Q: An arginine near the end of a helix stands out in this site, among alanines, glycines and acidic residues. The target is a bacterial S-adenosylmethionine tRNA ribosyltransferase, or possibly one domain of it, and the binder is a nanobody.

Target sequence: MSDGPDAETIVAAVRALLDAREPGRTVCPSEVARRLAGGNDGDWRALMPAVRRVAAERARAGELVVTQRGRAVDALRARGPIRIGYAD

Starting nanobody: QVQLAETGGGLVQPGGARTLSCAASESSSSFIIQGWYRQAPGKPRELVAEIFRNGVTFYGDSLKGRFTISRDNAANTVNLQMNNLAPEDTALYYCNAVYSSGGRYRHYWGQGTQVTVSS

Structure prediction before any mutation:
């Protein structure tokens, strides 16, 4: 069994962060990871690959969008900071 | 249909403590996230605390250490222990639960319980 949160839990955390913001706003993967790790003191860096993977999967499904410098990118291939938002 | 019922609100003195409880009509293990939000007059609703299905907890800014969320699976409740209460903690406190079925995410909210901190 995986020690980390499942995809369903990761999506729920993304949605909770986005819903707390004005429509059209985005969040970064580290914000999601920190929430899932229980704050800055948790091992949130270990969750970053899973957050990126789930974001990419949901972007391919049309539910989320991953952007870099305002353009849609693949979260698994992009280098540098990315943003996660609701599709459209 | 999930129903959430908050109890434990009321008037409390500054420096005091209070425990809020949220009873759910379904088992706590059915939810991805359970938590507490609050809304003070003229302010947006804000996260107080949440607990994920895997047991990890998260707290709103500057509330960690004063507030503790816990889940009692036998009682089917989610509890919020609030310590060292101050006037800025005066708010309507809402229980929240997130359920997912078939890829759809549903939020359920209680009606809220008022906590008022005044001397």

How do they meet?

A: Every structure and outcome here is computed from a model of the interface, not measured. Numbering runs sequentially along each chain, with no antibody scheme.

That arginine, target R35, forms a salt bridge with binder E50 and lies against binder F52 and F58, all in CDR2. Binder R53 pairs with target D6 and E8. The helix carrying target E8, A12 and R15 meets binder I32 and I33 from CDR1, and S100 and Y105 from CDR3. Each trial mutates the best nanobody so far, called the template, and is compared with it.

Q: What does V98Y do in CDR3?

A: It is predicted to be strongly advantageous, and Y98 enters the template. Valine has no stable contact with the target. Tyrosine lies against target R15 and A16 and hydrogen bonds to D19 and the R15 backbone, so its length and hydroxyl probably exploit an underused stretch of helix. Binder Y37 also gains a hydrogen bond to target R35, and binder E50 settles against that arginine.

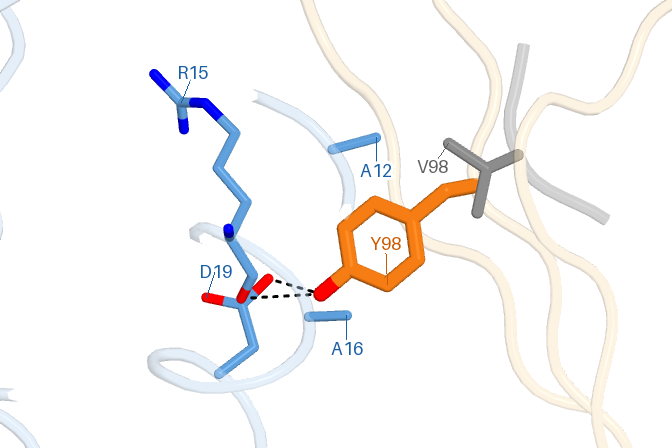
V98Y beside target A12, R15, A16 and D19, with the old side chain gray, the new one orange and target residues blue. Only one of the repeated predictions is pictured each time, with dashes for its possible hydrogen bonds; the text goes by what most predictions agree on, which may be fewer bonds.

Q: And F58W, in CDR2?

A: The prediction is that it is damaging, so F58 stays. Phenylalanine covers target R34, R35, G38 and G39, whereas tryptophan loses R34. The hydrogen bonds from binder Y37 to target R35 and from binder Y98 to the target backbone also go. The larger ring may shift how the nanobody sits.

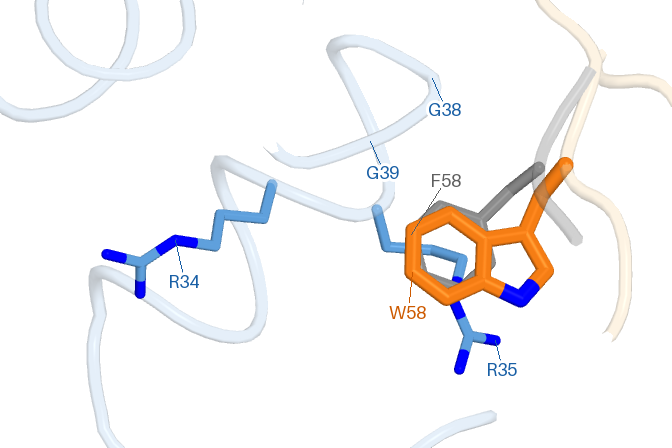
F58W with target R34, R35, G38 and G39.

Q: What about R53H together with Y98K?

A: That pair is predicted to be severely damaging. Histidine, shorter and mostly neutral, gives up the salt bridges to target D6 and E8. Lysine only grazes target A16 and does not replace tyrosine's bond to D19, despite its complementary charge. Either loss could account for the result.

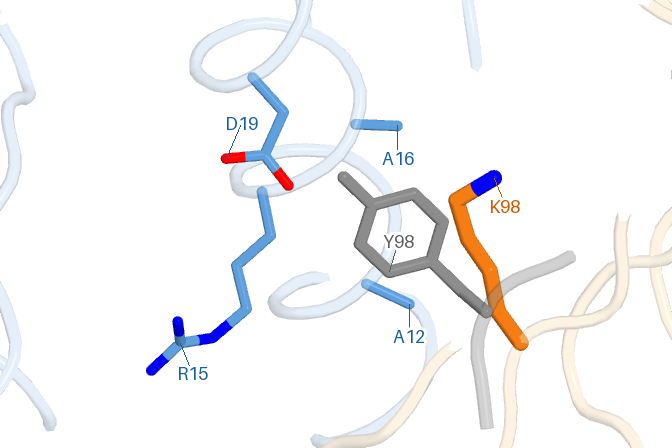
Y98K with target A12, R15, A16 and D19.

Q: How does H107Q fare in CDR3?

A: It is predicted to be advantageous and joins the template. Histidine hydrogen bonds to target D19, while glutamine hardly reaches it, so the contacts do not explain the gain.

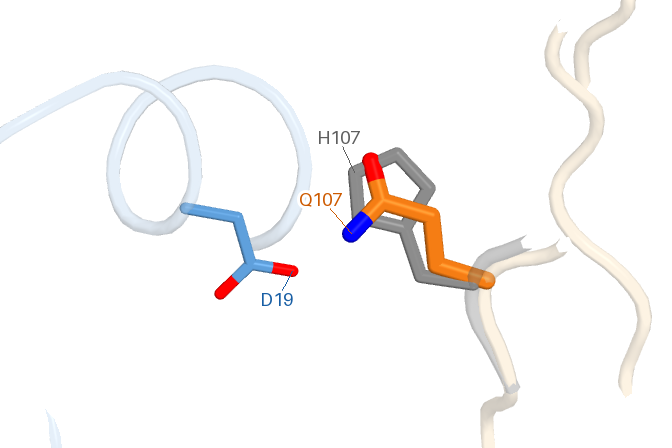
H107Q beside target D19.

Q: What happens with I32M and I33V in CDR1?

A: Together they are predicted to be damaging, and neither is kept. Methionine meets target E8, T9 and A12 just as isoleucine does, but the shorter valine nearly loses A12. Binder V56 gains contact with target A37, while binder Y37 loses its bond to target R35. A looser fit over the helix is plausible, though the trial does not separate the mutations.

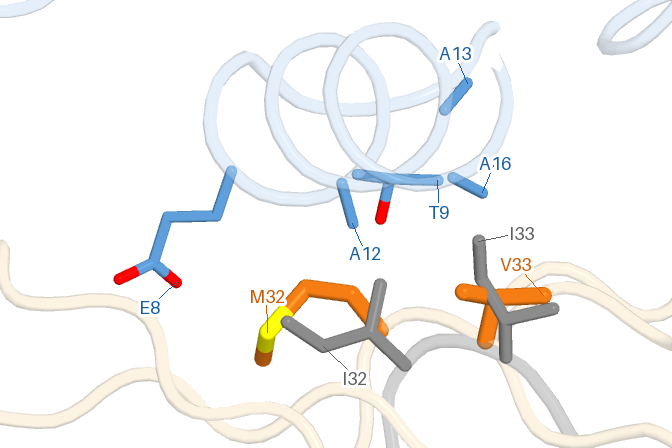
I32M and I33V with target E8, T9, A12, A13 and A16.

Q: Suppose the aromatics trade places, with F58Y and Y98F?

A: The swap is predicted to be very damaging. Binder Y58 loses target R34. Binder F98 rests on target A12, R15 and A16 but has no hydroxyl to offer D19. Adding a hydroxyl at one position, removing it at the other, or both may be responsible.

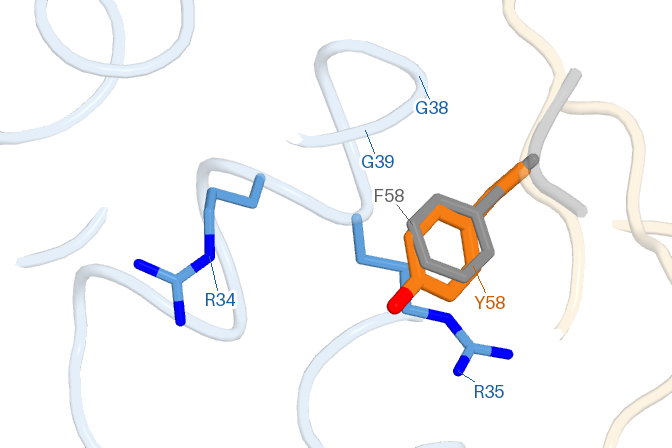
F58Y against target R34, R35, G38 and G39.

Q: What comes of I33E with F58S?

A: Severe damage is predicted, and the model cannot place the nanobody reliably. Glutamate would bring a charge to the methyl group of target A12, where isoleucine sits, and serine would remove the ring covering target R35 and its neighbours. Both explanations are inferences from the template.

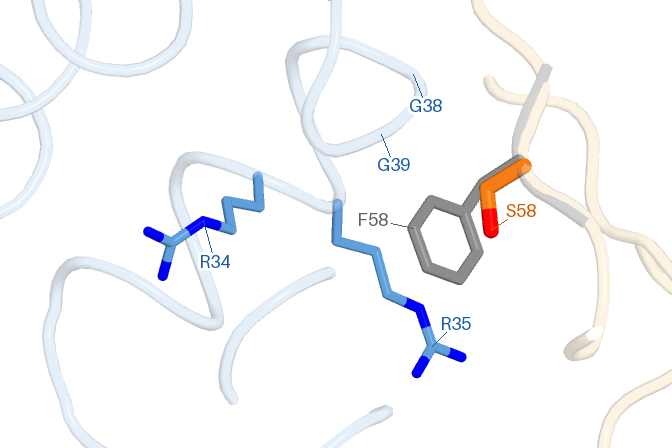
F58S laid onto the earlier design's pose, with target R34, R35, G38 and G39.

Q: And F52V with R53H?

A: These CDR2 mutations are predicted to be highly damaging, leaving no trustworthy arrangement of the complex. In the template, F52 lies across target T9, A13, R35 and L36, spanning both helices, and R53 pairs with target D6 and E8. Valine probably cannot fill that space, and histidine largely lacks the charge, but their separate costs are unknown.

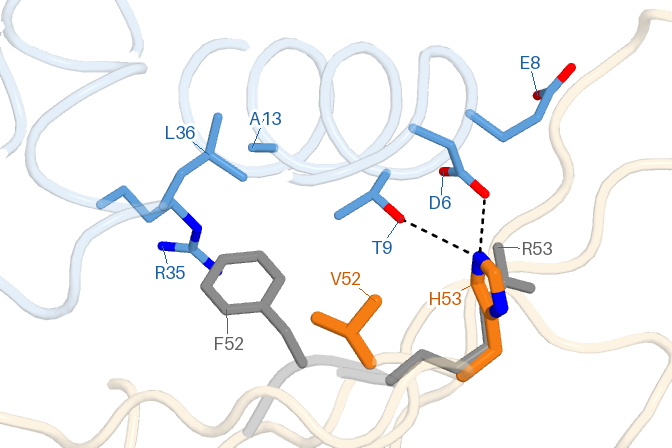
F52V and R53H with target D6, E8, T9, A13, R35 and L36.

Q: What does Y98D do alone?

A: It is predicted to be strongly damaging. Aspartate merely brushes target A12, giving up tyrosine's contacts with R15, A16 and D19. Target R15 might seem to invite an acid, but this one is probably too short to cover the helix, and target D19 may repel it.

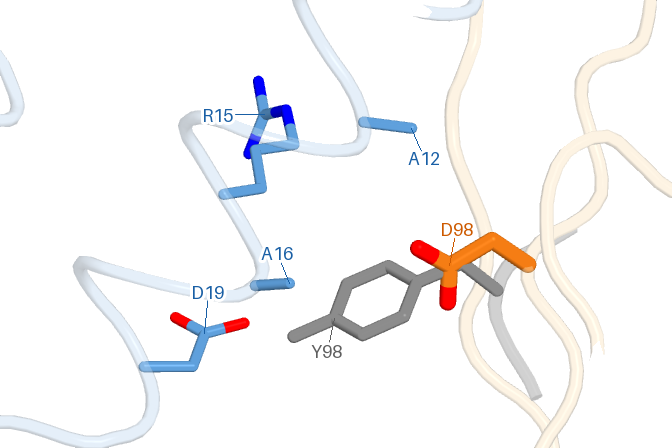
Y98D near target A12, R15, A16 and D19.

Q: How about F58L?

A: Leucine is predicted to be very damaging here. It keeps target R35 and G38 but loses R34 and G39, and binder E50 fits less closely against target R35. Hydrophobicity alone seems insufficient. Given the tryptophan result, this surface appears to suit a flat ring of phenylalanine's size.

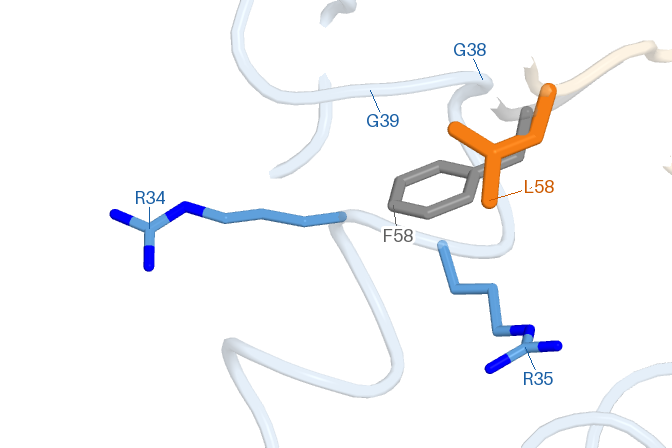
F58L beside target R34, R35, G38 and G39.

Q: What follows from I32P in CDR1 plus Y105Q in CDR3?

A: The combination is predicted to be advantageous, and both enter the template. Proline retains isoleucine's contacts with target E8, T9 and A12. Glutamine gives up tyrosine's packing against target E8 and R15, keeps V11 and A12, and hydrogen bonds to the backbone of E8 and A12. Binder Y98 also reaches target A12, although some packing elsewhere is lost. Proline may stiffen its loop and glutamine may anchor CDR3, but neither can take the credit alone.

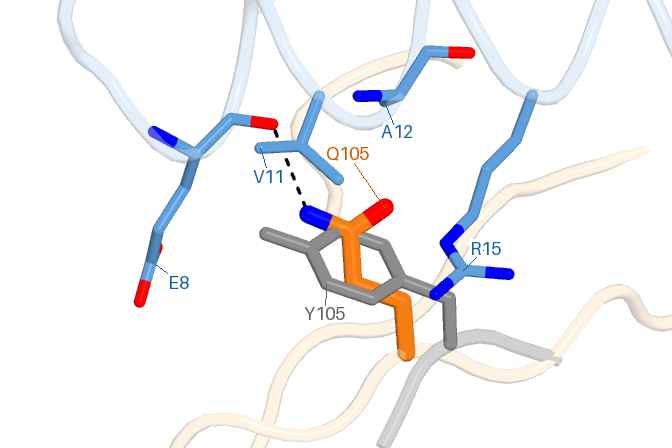
Y105Q with target E8, V11, A12 and R15.

Q: What about E50Q and N54D in CDR2?

A: They are predicted to be severely damaging. Glutamine reduces the salt bridge with target R35 to a neutral hydrogen bond. Binder N54 skims target D3, G4 and P5, while aspartate skims only P5. The pair removes a charge attraction and puts an acid near an acidic stretch, and either could matter.

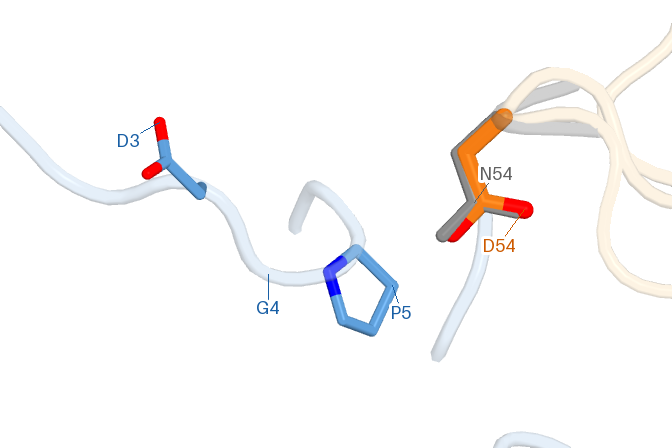
N54D near target D3, G4 and P5.

Q: How does P32N turn out?

A: It is predicted to be strongly damaging. Asparagine keeps proline's partners and even adds a hydrogen bond to target T9. However, target E8 loses both its salt bridge with binder R53 and its backbone bond with binder Q105. A local gain seems to be outweighed by disturbed neighbours, perhaps because the loop changes shape.

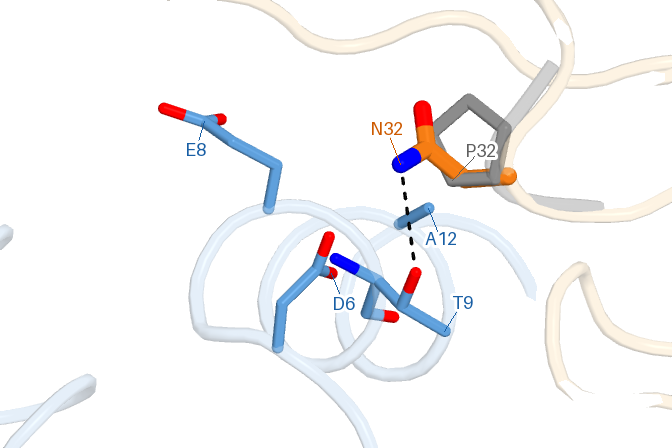
P32N with target D6, E8, T9 and A12.

Q: And N54H with T57L, both in CDR2?

A: These are predicted to be tolerated, with essentially no change, so the template stays as it is. Histidine goes beyond asparagine's light touch, resting on target G4, P5 and L36 and bonding to the L36 backbone. Leucine, like threonine, scarcely meets target G38, and binder Y98 loses target A12. The added contacts bring no net benefit.

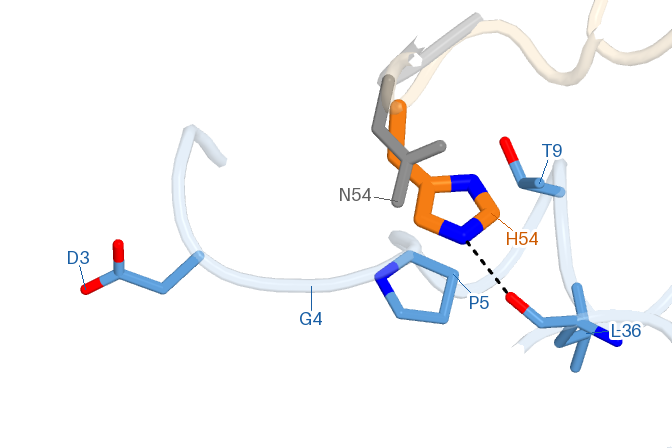
N54H with target D3, G4, P5, T9 and L36.

Q: What is the outcome of Y98Q?

A: It is predicted to be highly damaging, and no dependable binding geometry emerges. Glutamine can form hydrogen bonds, but it presumably cannot replace a ring that covers target A12, R15 and A16 while reaching D19.

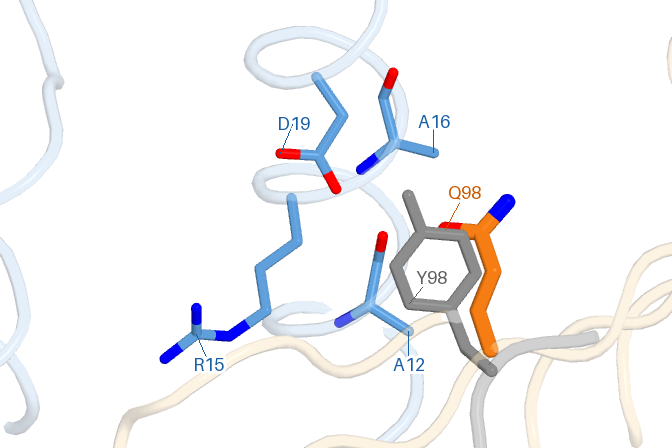
Y98Q laid onto the earlier design's pose, with target A12, R15, A16 and D19.

Q: What about F58A combined with Y98L?

A: The predicted damage is severe, and the nanobody's placement is too uncertain to read contacts from. Alanine would cover little of target R35, G38 and G39, and leucine cannot hydrogen bond to target D19. Both rings go at once, so the cost cannot be divided between them.

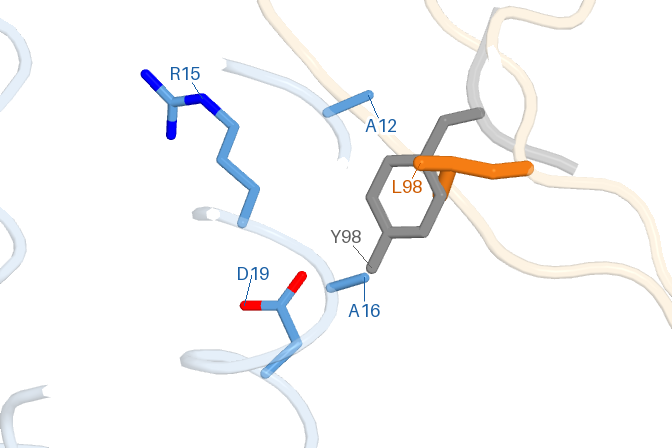
Y98L with target A12, R15, A16 and D19.

Q: What does N54D do by itself?

A: Even alone, it is predicted to be strongly damaging. Only faint contacts with target D3 and G4 disappear, which hardly explains so large an effect. Repulsion from target D3 and D6 is a reasonable inference, and it fits the tolerance of histidine here. The earlier pairing with E50Q therefore says little about the cost of changing binder E50.

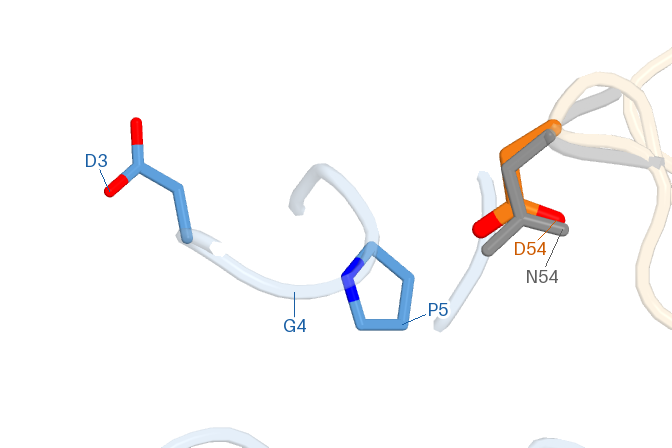
N54D beside target D3, G4 and P5.

Q: How does I33F fare?

A: This mutation is predicted to be very damaging, with no convincing model of the complex. Isoleucine sits directly against target A12, and a rigid, bulkier ring probably lacks room there.

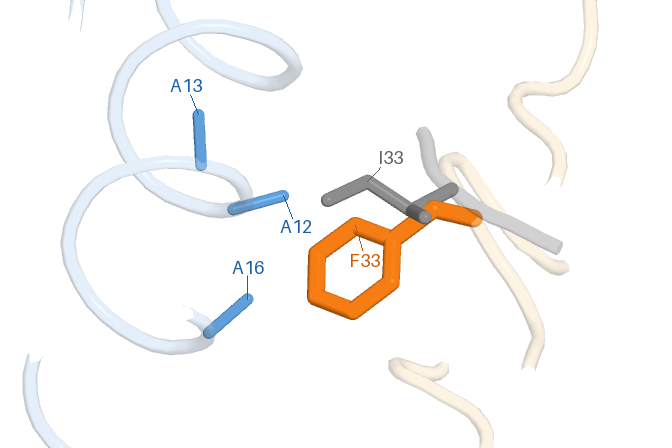
I33F with target A12, A13 and A16.

Q: And P32S with Y98I?

A: The pair is predicted to be severely damaging. Of proline's contacts, serine retains only a trace with target E8. Isoleucine just grazes target A12 and loses R15, A16 and D19. Binder Q105 also loses its bonds to the target backbone, suggesting that the fit loosens along the helix, though neither mutation is isolated.

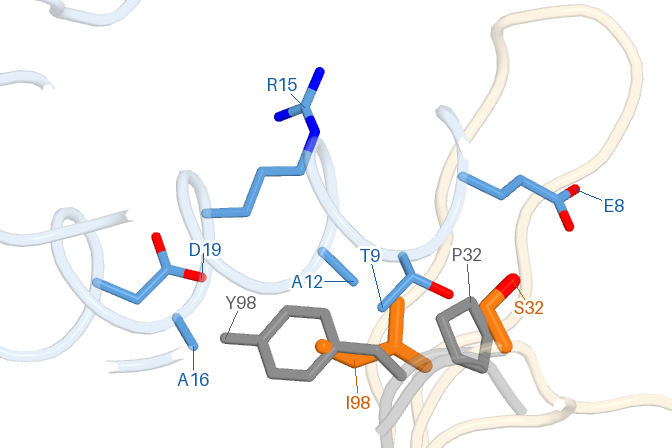
Y98I and P32S with target E8, T9, A12, R15, A16 and D19.

Q: Which design is best overall?

A: The template carrying I32P, V98Y, Y105Q and H107Q. It is predicted to be far better than the starting nanobody, and its interface is modelled with confidence.

Final sequence: QVQLAETGGGLVQPGGARTLSCAASESSSSFPIQGWYRQAPGKPRELVAEIFRNGVTFYGDSLKGRFTISRDNAANTVNLQMNNLAPEDTALYYCNAYYSSGGRQRQYWGQGTQVTVSS

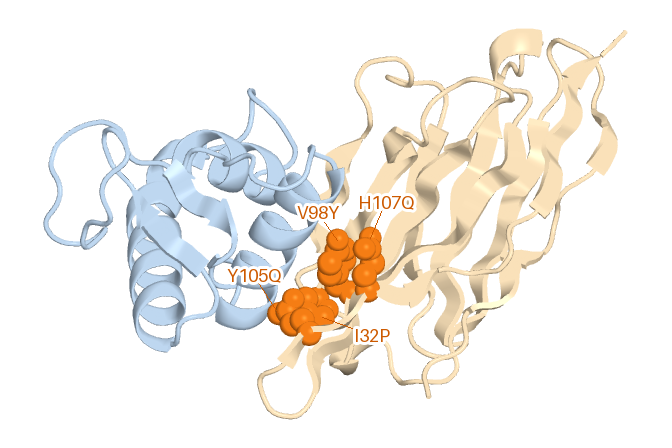
The whole final complex, with the target pale blue, the binder pale orange and side chains that differ from the start as orange spheres.

Q: What does this target want from a binder?

A: The predictions favor tyrosine at binder position 98, covering target A12, R15 and A16 and bonding to D19, and phenylalanine at binder 58, over target R35 and the nearby glycines. Every variant replacing either fares worse. Binder I33 appears to be a suitable size for target A12. Binder P32 and Q105 are favored as a pair along the same helix, and Q107 is favored for reasons the contacts leave open.

The best models also keep binder F52 across the helices, binder R53 against target D6 and E8, and binder E50 against target R35, although no trial changes any of these alone. The predictions argue against an acid at binder 54 or 98, a bulky ring at 33, asparagine in place of P32, and a larger or nonaromatic side chain at 58. They favor preserving the fit of the whole interface over adding a contact that disturbs its neighbours.